The target was a YqcC-like domain-containing protein from Vibrio.

Target sequence: MPTQHQVSALLAQLETQMSALQLWQASSPSQAALSSEQPFAIDTLEPNEWLQWIFIVRINALIEQKQPLPTGFEILPYFEQVGKNQPEMETLLQTISQLDKAFTPC

Starting nanobody, numbered sequentially along the chain: QVQLVESGGGLVQPGGSLRLSCAASGFTLSDHRSSWVRQAPGEGFEWVSSIDPDGSTYDGDSAKGRFTTSRDDAKNTLYLQMSNLQPEDTGVYYCATEIEDDDHLKIYSWGQGTQVTVSS

Folding the sequences together gives this model.
Amino acid sequence: MPTQHQVSALLAQLETQMSALQLWQASSPSQAALSSEQPFAIDTLEPNEWLQWIFIVRINALIEQKQPLPTGFEILPYFEQVGKNQPEMETLLQTISQLDKAFTPC
Amino acid sequence: QVQLVESGGGLVQPGGSLRLSCAASGFTLSDHRSSWVRQAPGEGFEWVSSIDPDGSTYDGDSAKGRFTTSRDDAKNTLYLQMSNLQPEDTGVYYCATEIEDDDHLKIYSWGQGTQVTVSS
């Protein structure tokens, strides 16, 4: 079961790691891009944009609102394709793996 | 435990057909919107099609007229029937199922993919 503290710490790690890789953006994508109906907004957003502006934003909002966090999903398989030929992505992918584990029921 | 496992990919000649399967476990597939997506070598991901819980299907431009998405509720399995395959259809095909849906977040379970190769 994920705890809000555990998840919040992992999201802060992601932000730090994404910033170091120049993947953290200062400006939000358009509202049309954020409103995609497709999995991971694959028609409108890059993987790092989905992670920053959809996933991290929403999970932090749930934590702030003290709402239950979702479980039973995995995002790592999607991001492994992003980093398959980029060894500098390894630490980021490990943090994503820890998030997947935190969101997987025991 | 939620899992999606794709299968049915392979090598096929242009004009050929394949049926892909996505076996779901740990949840009821028909309670969720499910999608097929693909990734061609060296390209980003492309949405292929989706099916809603009520059985309504939605096709991307590349799928219209050639691919049919369906679901067998008794087997908890999603299918993609592909016909008239062309080299540009080559790629890894994934199924993705929407686990959480609200106004600002759709969270998906995503399989490991199955390779489709179309070459003469």
């Amino acid at each position: 079961m994920p705890t809000q503290h555990q998840v919040s710490a992992l999201l802060a790690q992601l932000e730090t790691q994404m910033s170091a890789l120049q993947l953290w953006q200062a400006s939000s994508p358009s509202q049309a891009a954020l409103s995609s109906e497709q999995p991971f907004a694959i028609d409108t957003l890059e993987p790092n944009e989905w992670l920053q502006w959809i996933f991290i934003v929403r999970i932090n909002a749930l934590i702030e609102q003290k709402q239950p966090l979702p479980t039973g999903f995995e995002i790592l398989p999607y991001f492994e394709q992003v980093g398959k030929n980029q060894p500098e992505m390894e630490t980021l992918l490990q943090t994503i793996s820890q998030l997947d584990k935190a969101f997987t029921p025991c | 435990q939620v899992q999606l496992v794709e299968s049915g990919g392979g090598l096929v000649q242009p004009g050929g057909s394949l049926r892909l399967s996505c076996a779901a476990s740990g949840f009821t597939l028909s309670d969720h919107r499910s999608s097929w997506v693909r990734q061609a070598p060296g390209e980003g991901f492309e949405w292929v099609s989706s099916i809603d819980p009520d059985g309504s299907t939605y096709d991307g431009d590349s799928a219209k007229g050639r691919f049919t998405t369906s679901r067998d509720d008794a087997k908890n399995t999603l299918y993609l029937q592909m016909s008239n395959l062309q080299p540009e259809d080559t790629g890894v095909y994934y199924c993705a199922t929407e686990i959480e849906d609200d106004d600002h977040l759709k969270i998906y379970s995503w399989g490991q993919g199955t390779q489709v190769t179309v070459s003469s």

Every structure and effect on binding described here was computed by a prediction model, so each is a plausible estimate and none is a measurement.

The first mutant, R33Y/Y108K, came out behind the starting design in the prediction. The binder's Tyr108, in CDR3, had rested against target Pro39 and Phe40, while its Arg33, in CDR1, only grazed target Glu37. The mutant could not be placed reliably on the target. Trading an aromatic ring for a charged chain beside nonpolar rings may have been costly.

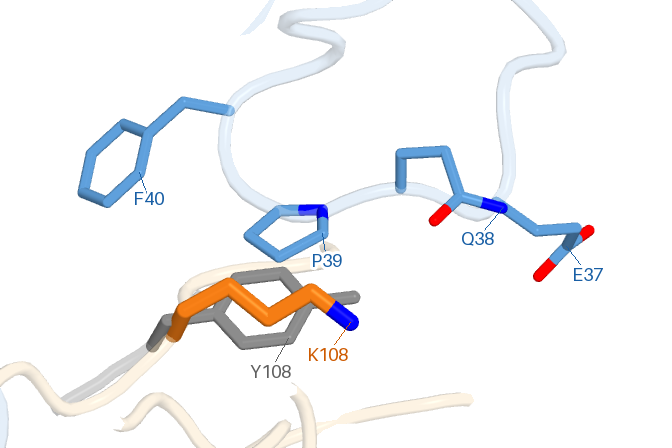
Y108K beside target Glu37, Gln38, Pro39 and Phe40, with the old side chain gray, the new one orange and the target's residues blue. The close-ups each come from a single predicted structure, whose polar contacts are dashed; the discussion ignores those that don't recur across predictions.

With P53T/I99E/E100D, predicted binding was essentially unchanged, and the starting design was retained. The binder's CDR2 position 53 made no lasting contact either way. In CDR3, Glu99 reached target Phe73, but the shortened Asp100 lost target Pro70, as did the binder's Ile107. Gains and losses may have cancelled.

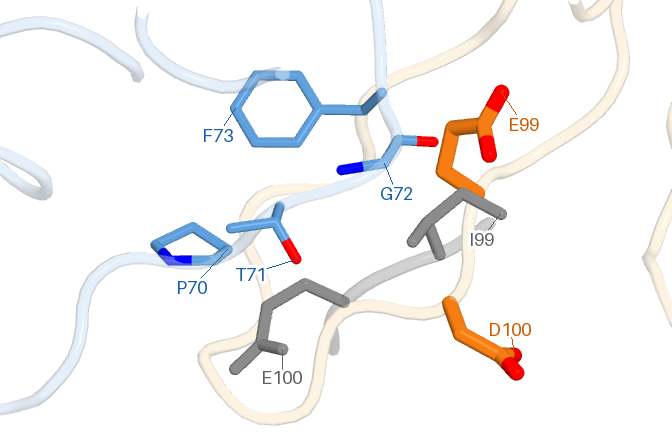
I99E/E100D near target Pro70, Thr71, Gly72 and Phe73.

R33S/S35R/L105G was far inferior by the score and yielded no dependable binding arrangement. The binder's small Ser35, in CDR1, had sat against target Pro39, where arginine might not fit. Its Leu105, in CDR3, had leaned on target Arg58, and glycine has no side chain to do so.

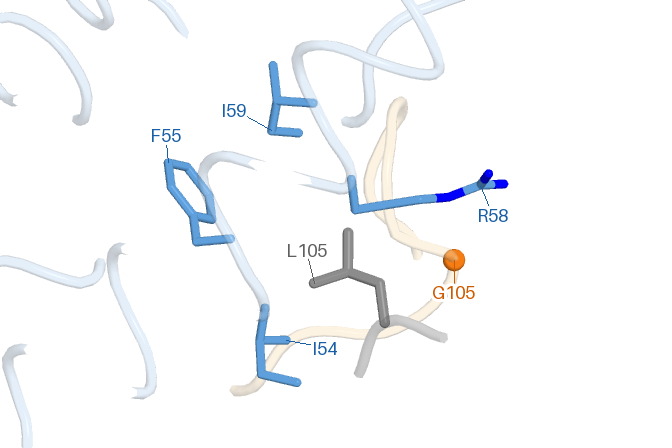
L105G, laid onto the earlier design's pose, near target Ile54, Phe55, Arg58 and Ile59.

D103Q/L105I was predicted to stabilize the complex and became the best design so far. The binder's Asp103 had no regular partner, whereas the longer, neutral Gln103 met target Leu62. Ile105 kept the contact with target Arg58 and added Leu62 and Pro70. Isoleucine branches closer to the backbone than leucine, a shape that may suit this largely nonpolar patch, though either mutation could have supplied the gain.

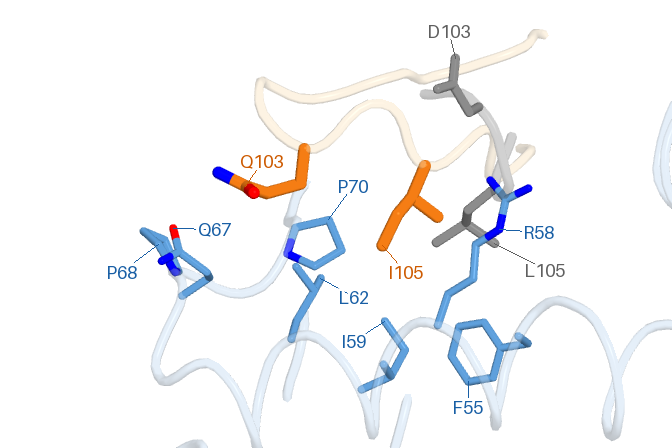
D103Q/L105I among target Phe55, Arg58, Ile59, Leu62 and Pro70.

Predicted binding was sharply reduced by Y108I/S109D, which left the binder's position uncertain. Isoleucine is hydrophobic but lacks the flat face that Tyr108 had offered target Pro39 and Phe40. The binder's Ser109 had lain lightly against target Gly72, Phe73 and Glu74, so an aspartate there might also have been repelled by the glutamate.

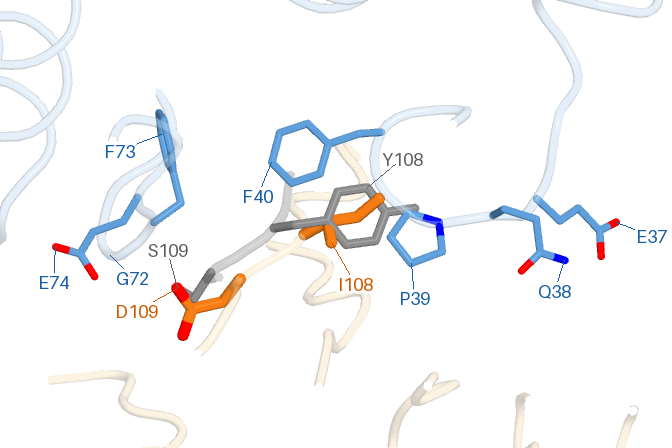
Y108I/S109D near target Pro39, Phe40, Gly72, Phe73 and Glu74.

I105L/Y108M was predicted to destabilize the complex, and again no trustworthy placement emerged. It removed both the isoleucine that had spanned target Arg58, Leu62 and Pro70 and the ring beside target Pro39 and Phe40. Flexible methionine may be a poor substitute for a rigid aromatic group.

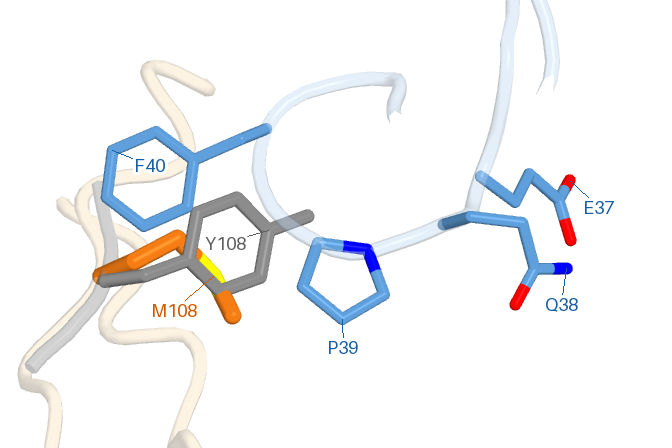
Y108M beside target Glu37, Gln38, Pro39 and Phe40.

The modelled interface improved with H32R/R33K/I99A, and these mutations were carried forward in the best design so far. In CDR1, His32 had made no consistent contact, but the longer Arg32 donated a hydrogen bond to the backbone of target Gly72, a plausible source of the gain. Lys33 only skimmed target Glu37, as arginine had. The improvement came despite Ala99 giving up target Phe73 and the binder's framework Trp47 losing its hydrogen bond to target Gln38.

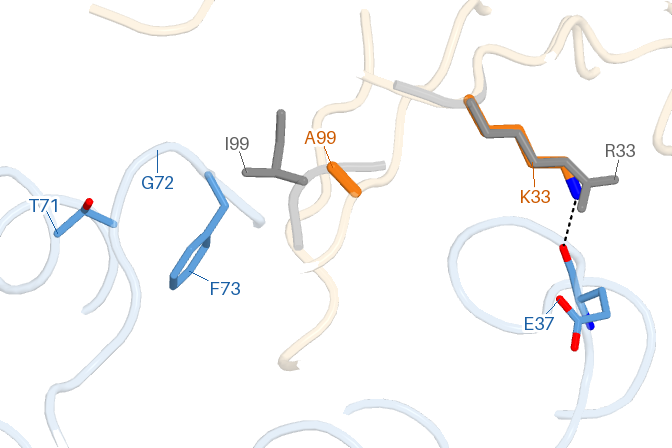
R33K/I99A near target Glu37, Thr71, Gly72 and Phe73.

R32L/I105L came out behind in the prediction. The binder's Leu32, whose side chain cannot donate a hydrogen bond, lost the link to target Gly72. Its Leu105 still met target Arg58 but no longer Leu62. Either loss could account for the decline.

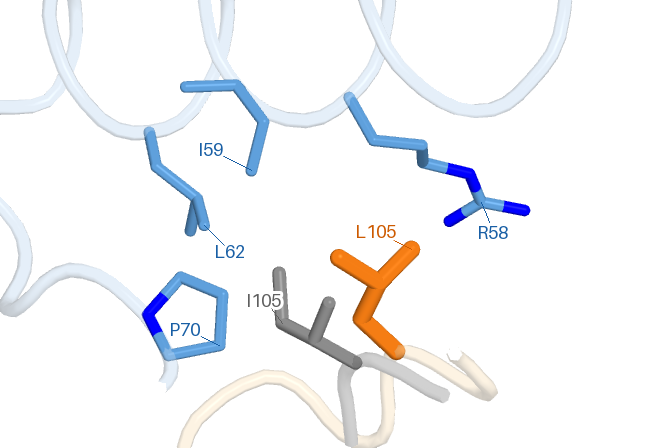
I105L near target Arg58, Ile59, Leu62 and Pro70.

K33N/A96M was also inferior by the score. The binder's Asn33 fell away from target Glu37, while Met96, at the base of CDR3, touched target Pro39 as alanine had. Trp47 regained its hydrogen bond and Gln103 met target Leu62, but the binder's Val2 and Arg32 lost target Gly72, and its Val37 lost target Ile42. The bulkier methionine may have nudged the binder out of position.

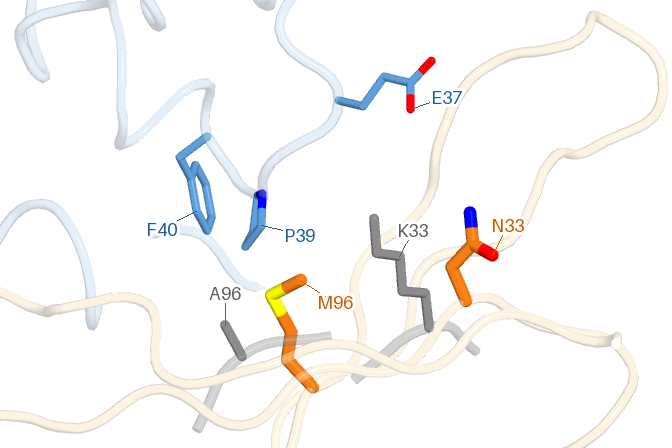
K33N/A96M near target Glu37, Pro39 and Phe40.

With D101T/I105L, the modelled interface deteriorated. The binder's Thr101 settled against target Pro70, which aspartate had only brushed, and Leu105 exchanged target Leu62 for Ile54 while keeping Arg58. New contacts included a salt bridge from the binder's Asp102 to target Arg58, but Val2 and Arg32 again lost target Gly72. The additions apparently did not make up for the losses.

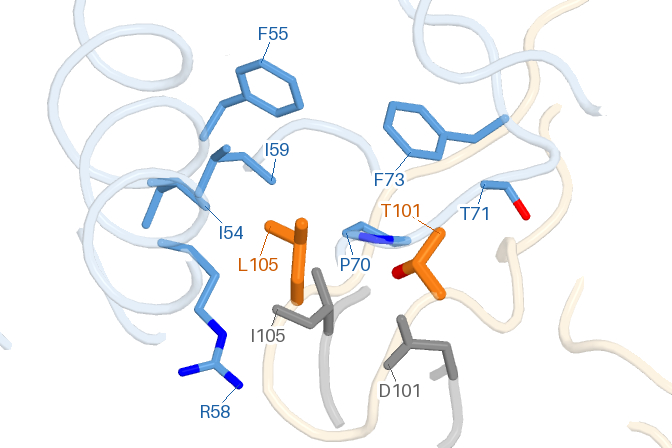
D101T/I105L near target Ile54, Phe55, Arg58, Pro70 and Phe73.

R32Y/I107V fell far behind in the prediction. The binder's Tyr32 found no stable partner in place of arginine's hydrogen bond to target Gly72. In CDR3, Val107, one carbon smaller than isoleucine, kept only a faint contact with target Phe73. A polar and a hydrophobic attachment to the same target loop had thus weakened together.

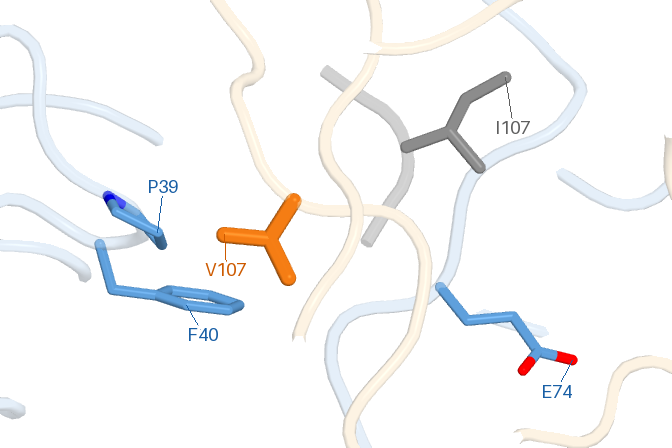
I107V, with the old binder laid onto the new pose, near target Pro39, Phe40 and Glu74.

S35R/Y108L was predicted to destabilize the complex severely, and the model could not settle on an arrangement. Both binder positions had touched target Pro39, with Tyr108 also covering Phe40. Arginine may have crowded the proline while leucine covered it poorly, but their effects could not be separated.

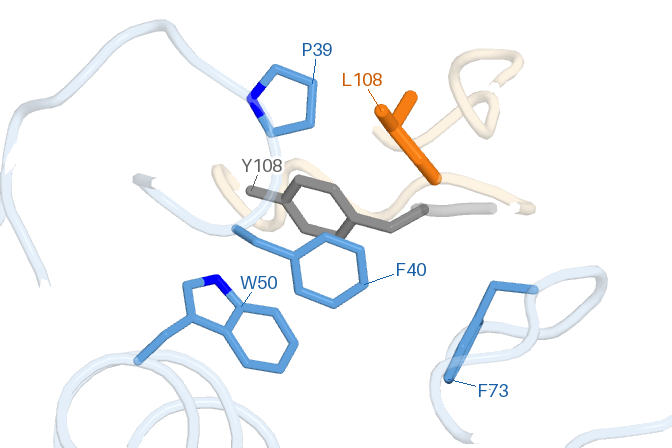
Y108L near target Pro39, Phe40, Trp50 and Phe73.

E100P/D102E was superior by the score and took over as the best design so far. Neither CDR3 position had been in steady contact, and afterwards Pro100 only brushed target Thr71 and Gly72 while Glu102 stayed free. Nearby, however, the binder's Gln103 met target Leu62 and the backbone of Ile105 formed a hydrogen bond with target Arg58. Proline restricts backbone motion, so it may have helped indirectly by shaping the loop.

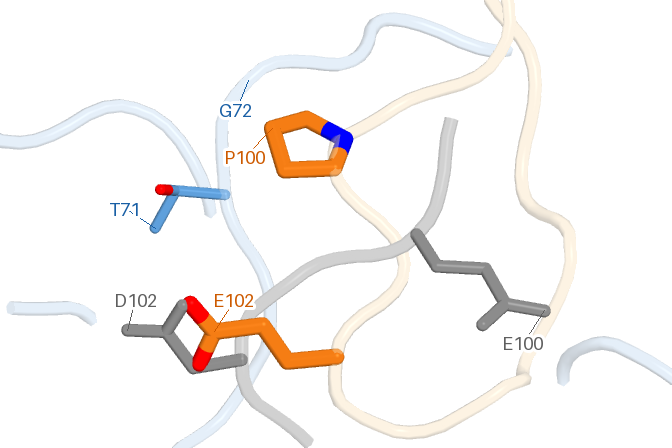
E100P/D102E near target Thr71 and Gly72.

Predicted binding dropped steeply with D101T/Q103N/I105L. The binder's Asn103, shorter than glutamine, hardly reached target Leu62, and Thr101 only skimmed target Pro70. Leu105 stayed against target Arg58 but lost the backbone hydrogen bond along with Leu62 and Pro70. A new hydrogen bond from the binder's Tyr108 to the backbone of target Glu37 evidently did not compensate.

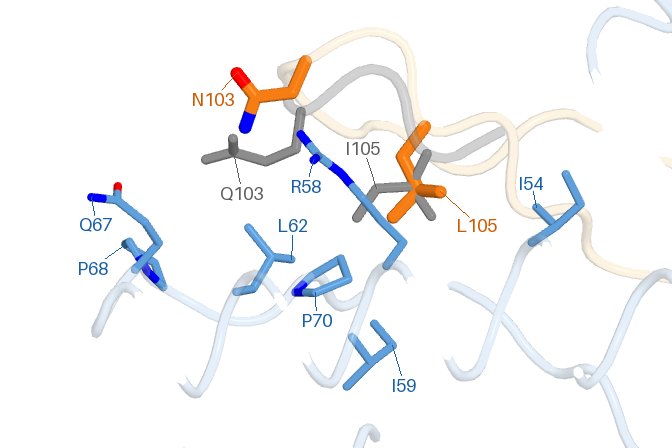
Q103N/I105L near target Arg58, Leu62 and Pro70.

I107W/Y108R was much inferior by the score, and the binder shifted on the target. Its Ile107 had nestled among target Phe55, Pro70 and Phe73, but Trp107 lay against Gln38, Pro39 and Phe40, roughly where Tyr108 had been. Arg108 instead hydrogen-bonded with the target backbone at Gly72 and Glu74, while the binder's Val2 and Arg32 lost Gly72. Tryptophan may have been too large for the isoleucine's site.

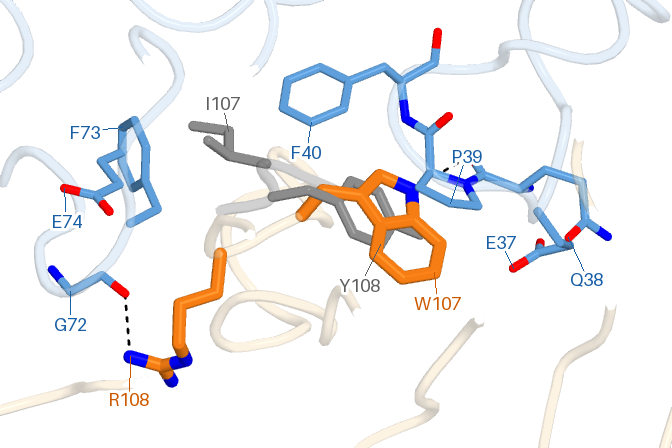
I107W/Y108R near target Gln38, Pro39, Phe40, Gly72, Phe73 and Glu74.

The modelled interface deteriorated markedly with S35G/I105L. The binder's Gly35, having no side chain, lost target Pro39, and so did Ala96. Leu105 was reduced to leaning on target Arg58, and Val2 and Arg32 parted from target Gly72. Although the binder's Trp47 and Lys106 gained contacts along the target's Pro39 loop, these seemed a poor exchange.

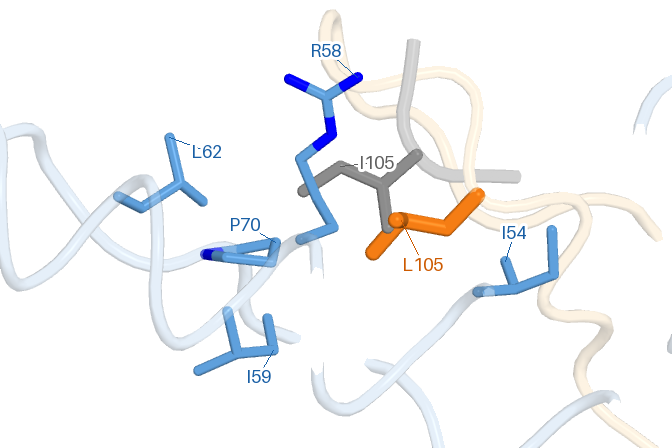
I105L near target Ile54, Arg58, Leu62 and Pro70.

A99S/H104R/I105L came out far behind in the prediction. In the best design so far, the binder's Ala99 had come to rest on target Phe73, a contact the more polar serine lost. The backbone hydrogen bond to target Arg58 moved from binder position 105 to Arg104, and Leu105 again missed target Leu62 and Pro70. Lost nonpolar contact was a likely cause, perhaps with repulsion between the two arginines.

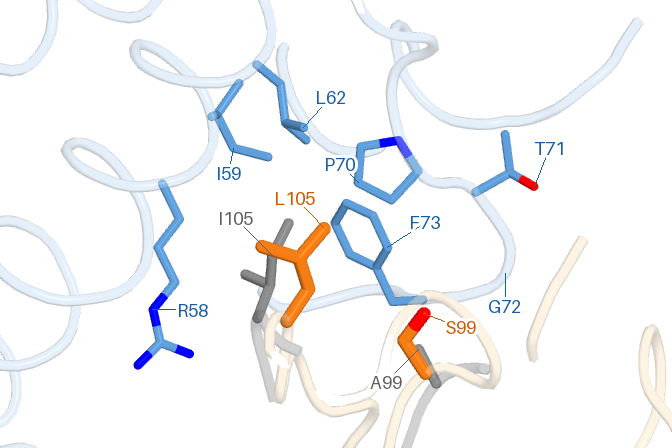
A99S/I105L near target Arg58, Leu62, Pro70, Gly72 and Phe73.

H104Y/Y108F reduced predicted binding. The binder's Phe108 preserved the contacts with target Pro39 and Phe40 and added Gln38, consistent with a ring suiting that site. Tyr104 lost histidine's slight contact with target Arg58, and the backbone hydrogen bond to that arginine passed from the binder's Ile105 to Gln103. These modest changes did not clearly explain the decline.

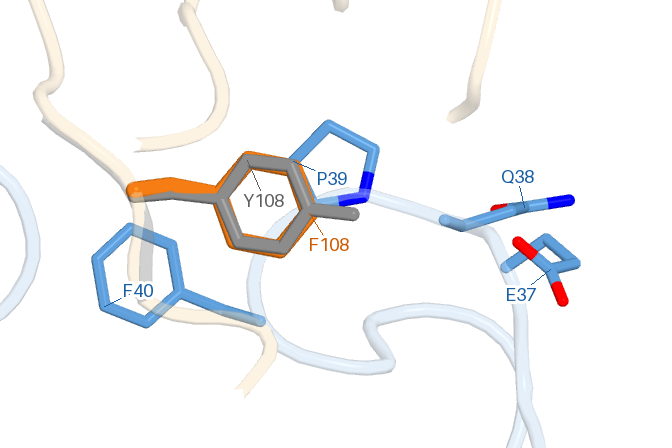
Y108F beside target Glu37, Gln38, Pro39 and Phe40.

K106P/I107V was predicted to destabilize the complex greatly. The binder's Pro106 touched target Ile54 but could not replace lysine's salt bridge with target Glu37. Val107 kept target Phe55 and Phe73 while trading Pro70 for Trp50, and the backbone of Ile105 lost its hydrogen bond to target Arg58. Besides removing a charge pair, proline may have distorted this closely fitted stretch of CDR3.

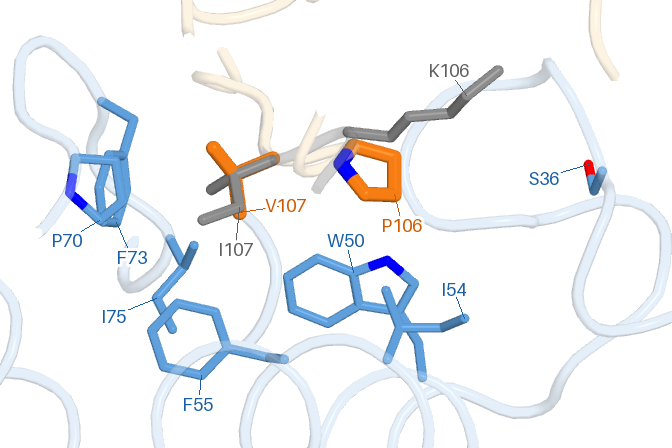
K106P/I107V among target Trp50, Ile54, Phe55, Pro70 and Phe73.

The best design overall carried H32R/R33K/I99A/E100P/D102E/D103Q/L105I. It was far superior to the start by the score, and its interface was predicted with moderate confidence.

Final sequence: QVQLVESGGGLVQPGGSLRLSCAASGFTLSDRKSSWVRQAPGEGFEWVSSIDPDGSTYDGDSAKGRFTTSRDDAKNTLYLQMSNLQPEDTGVYYCATEAPDEQHIKIYSWGQGTQVTVSS

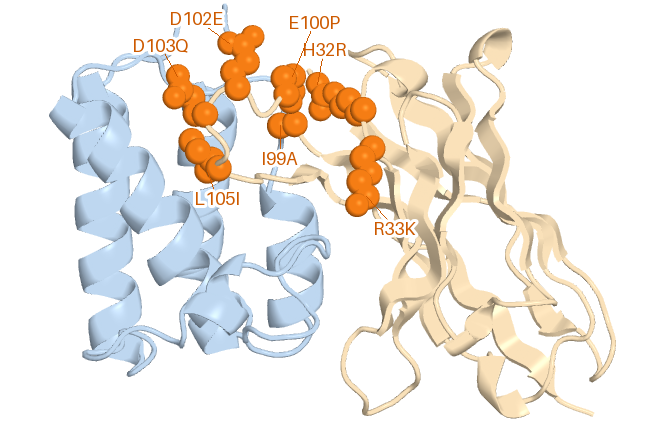
The whole final complex, with the target pale blue, the binder pale orange and side chains that differ from the start as orange spheres.

The predictions favor a binder whose CDR3 covers this target's nonpolar patches with closely fitting side chains, although no mutation was tested alone and each preference is therefore an inference. Binder position 108 appears to need an aromatic ring against target Pro39 and Phe40, with tyrosine the best supported. Isoleucine is favored at 107, among target Phe55, Pro70 and Phe73, and at 105, against Arg58, Leu62 and Pro70. Every mutant that restored leucine at 105 came out behind. Small residues at binder positions 35 and 96 suit target Pro39, while Ala99 and Gln103 meet target Phe73 and Leu62, perhaps helped by Pro100.

Around this core, the predictions favor a long hydrogen-bond donor, arginine, at binder position 32 for the target's Gly72 backbone, a positive charge at 106 for target Glu37, and serine at 109 for the Glu74 backbone. The binder's framework contributes too, with Val37, Phe45 and Trp110 covering target Phe40, Ile42, Pro77 and Tyr78, and Tyr94 hydrogen-bonding to target Gln81. The changes to avoid, by these predictions, are nonaromatic residues at 108, valine or tryptophan at 107, proline at 106, arginine or glycine at 35, and anything that pulls the binder away from target Gly72 or Leu62.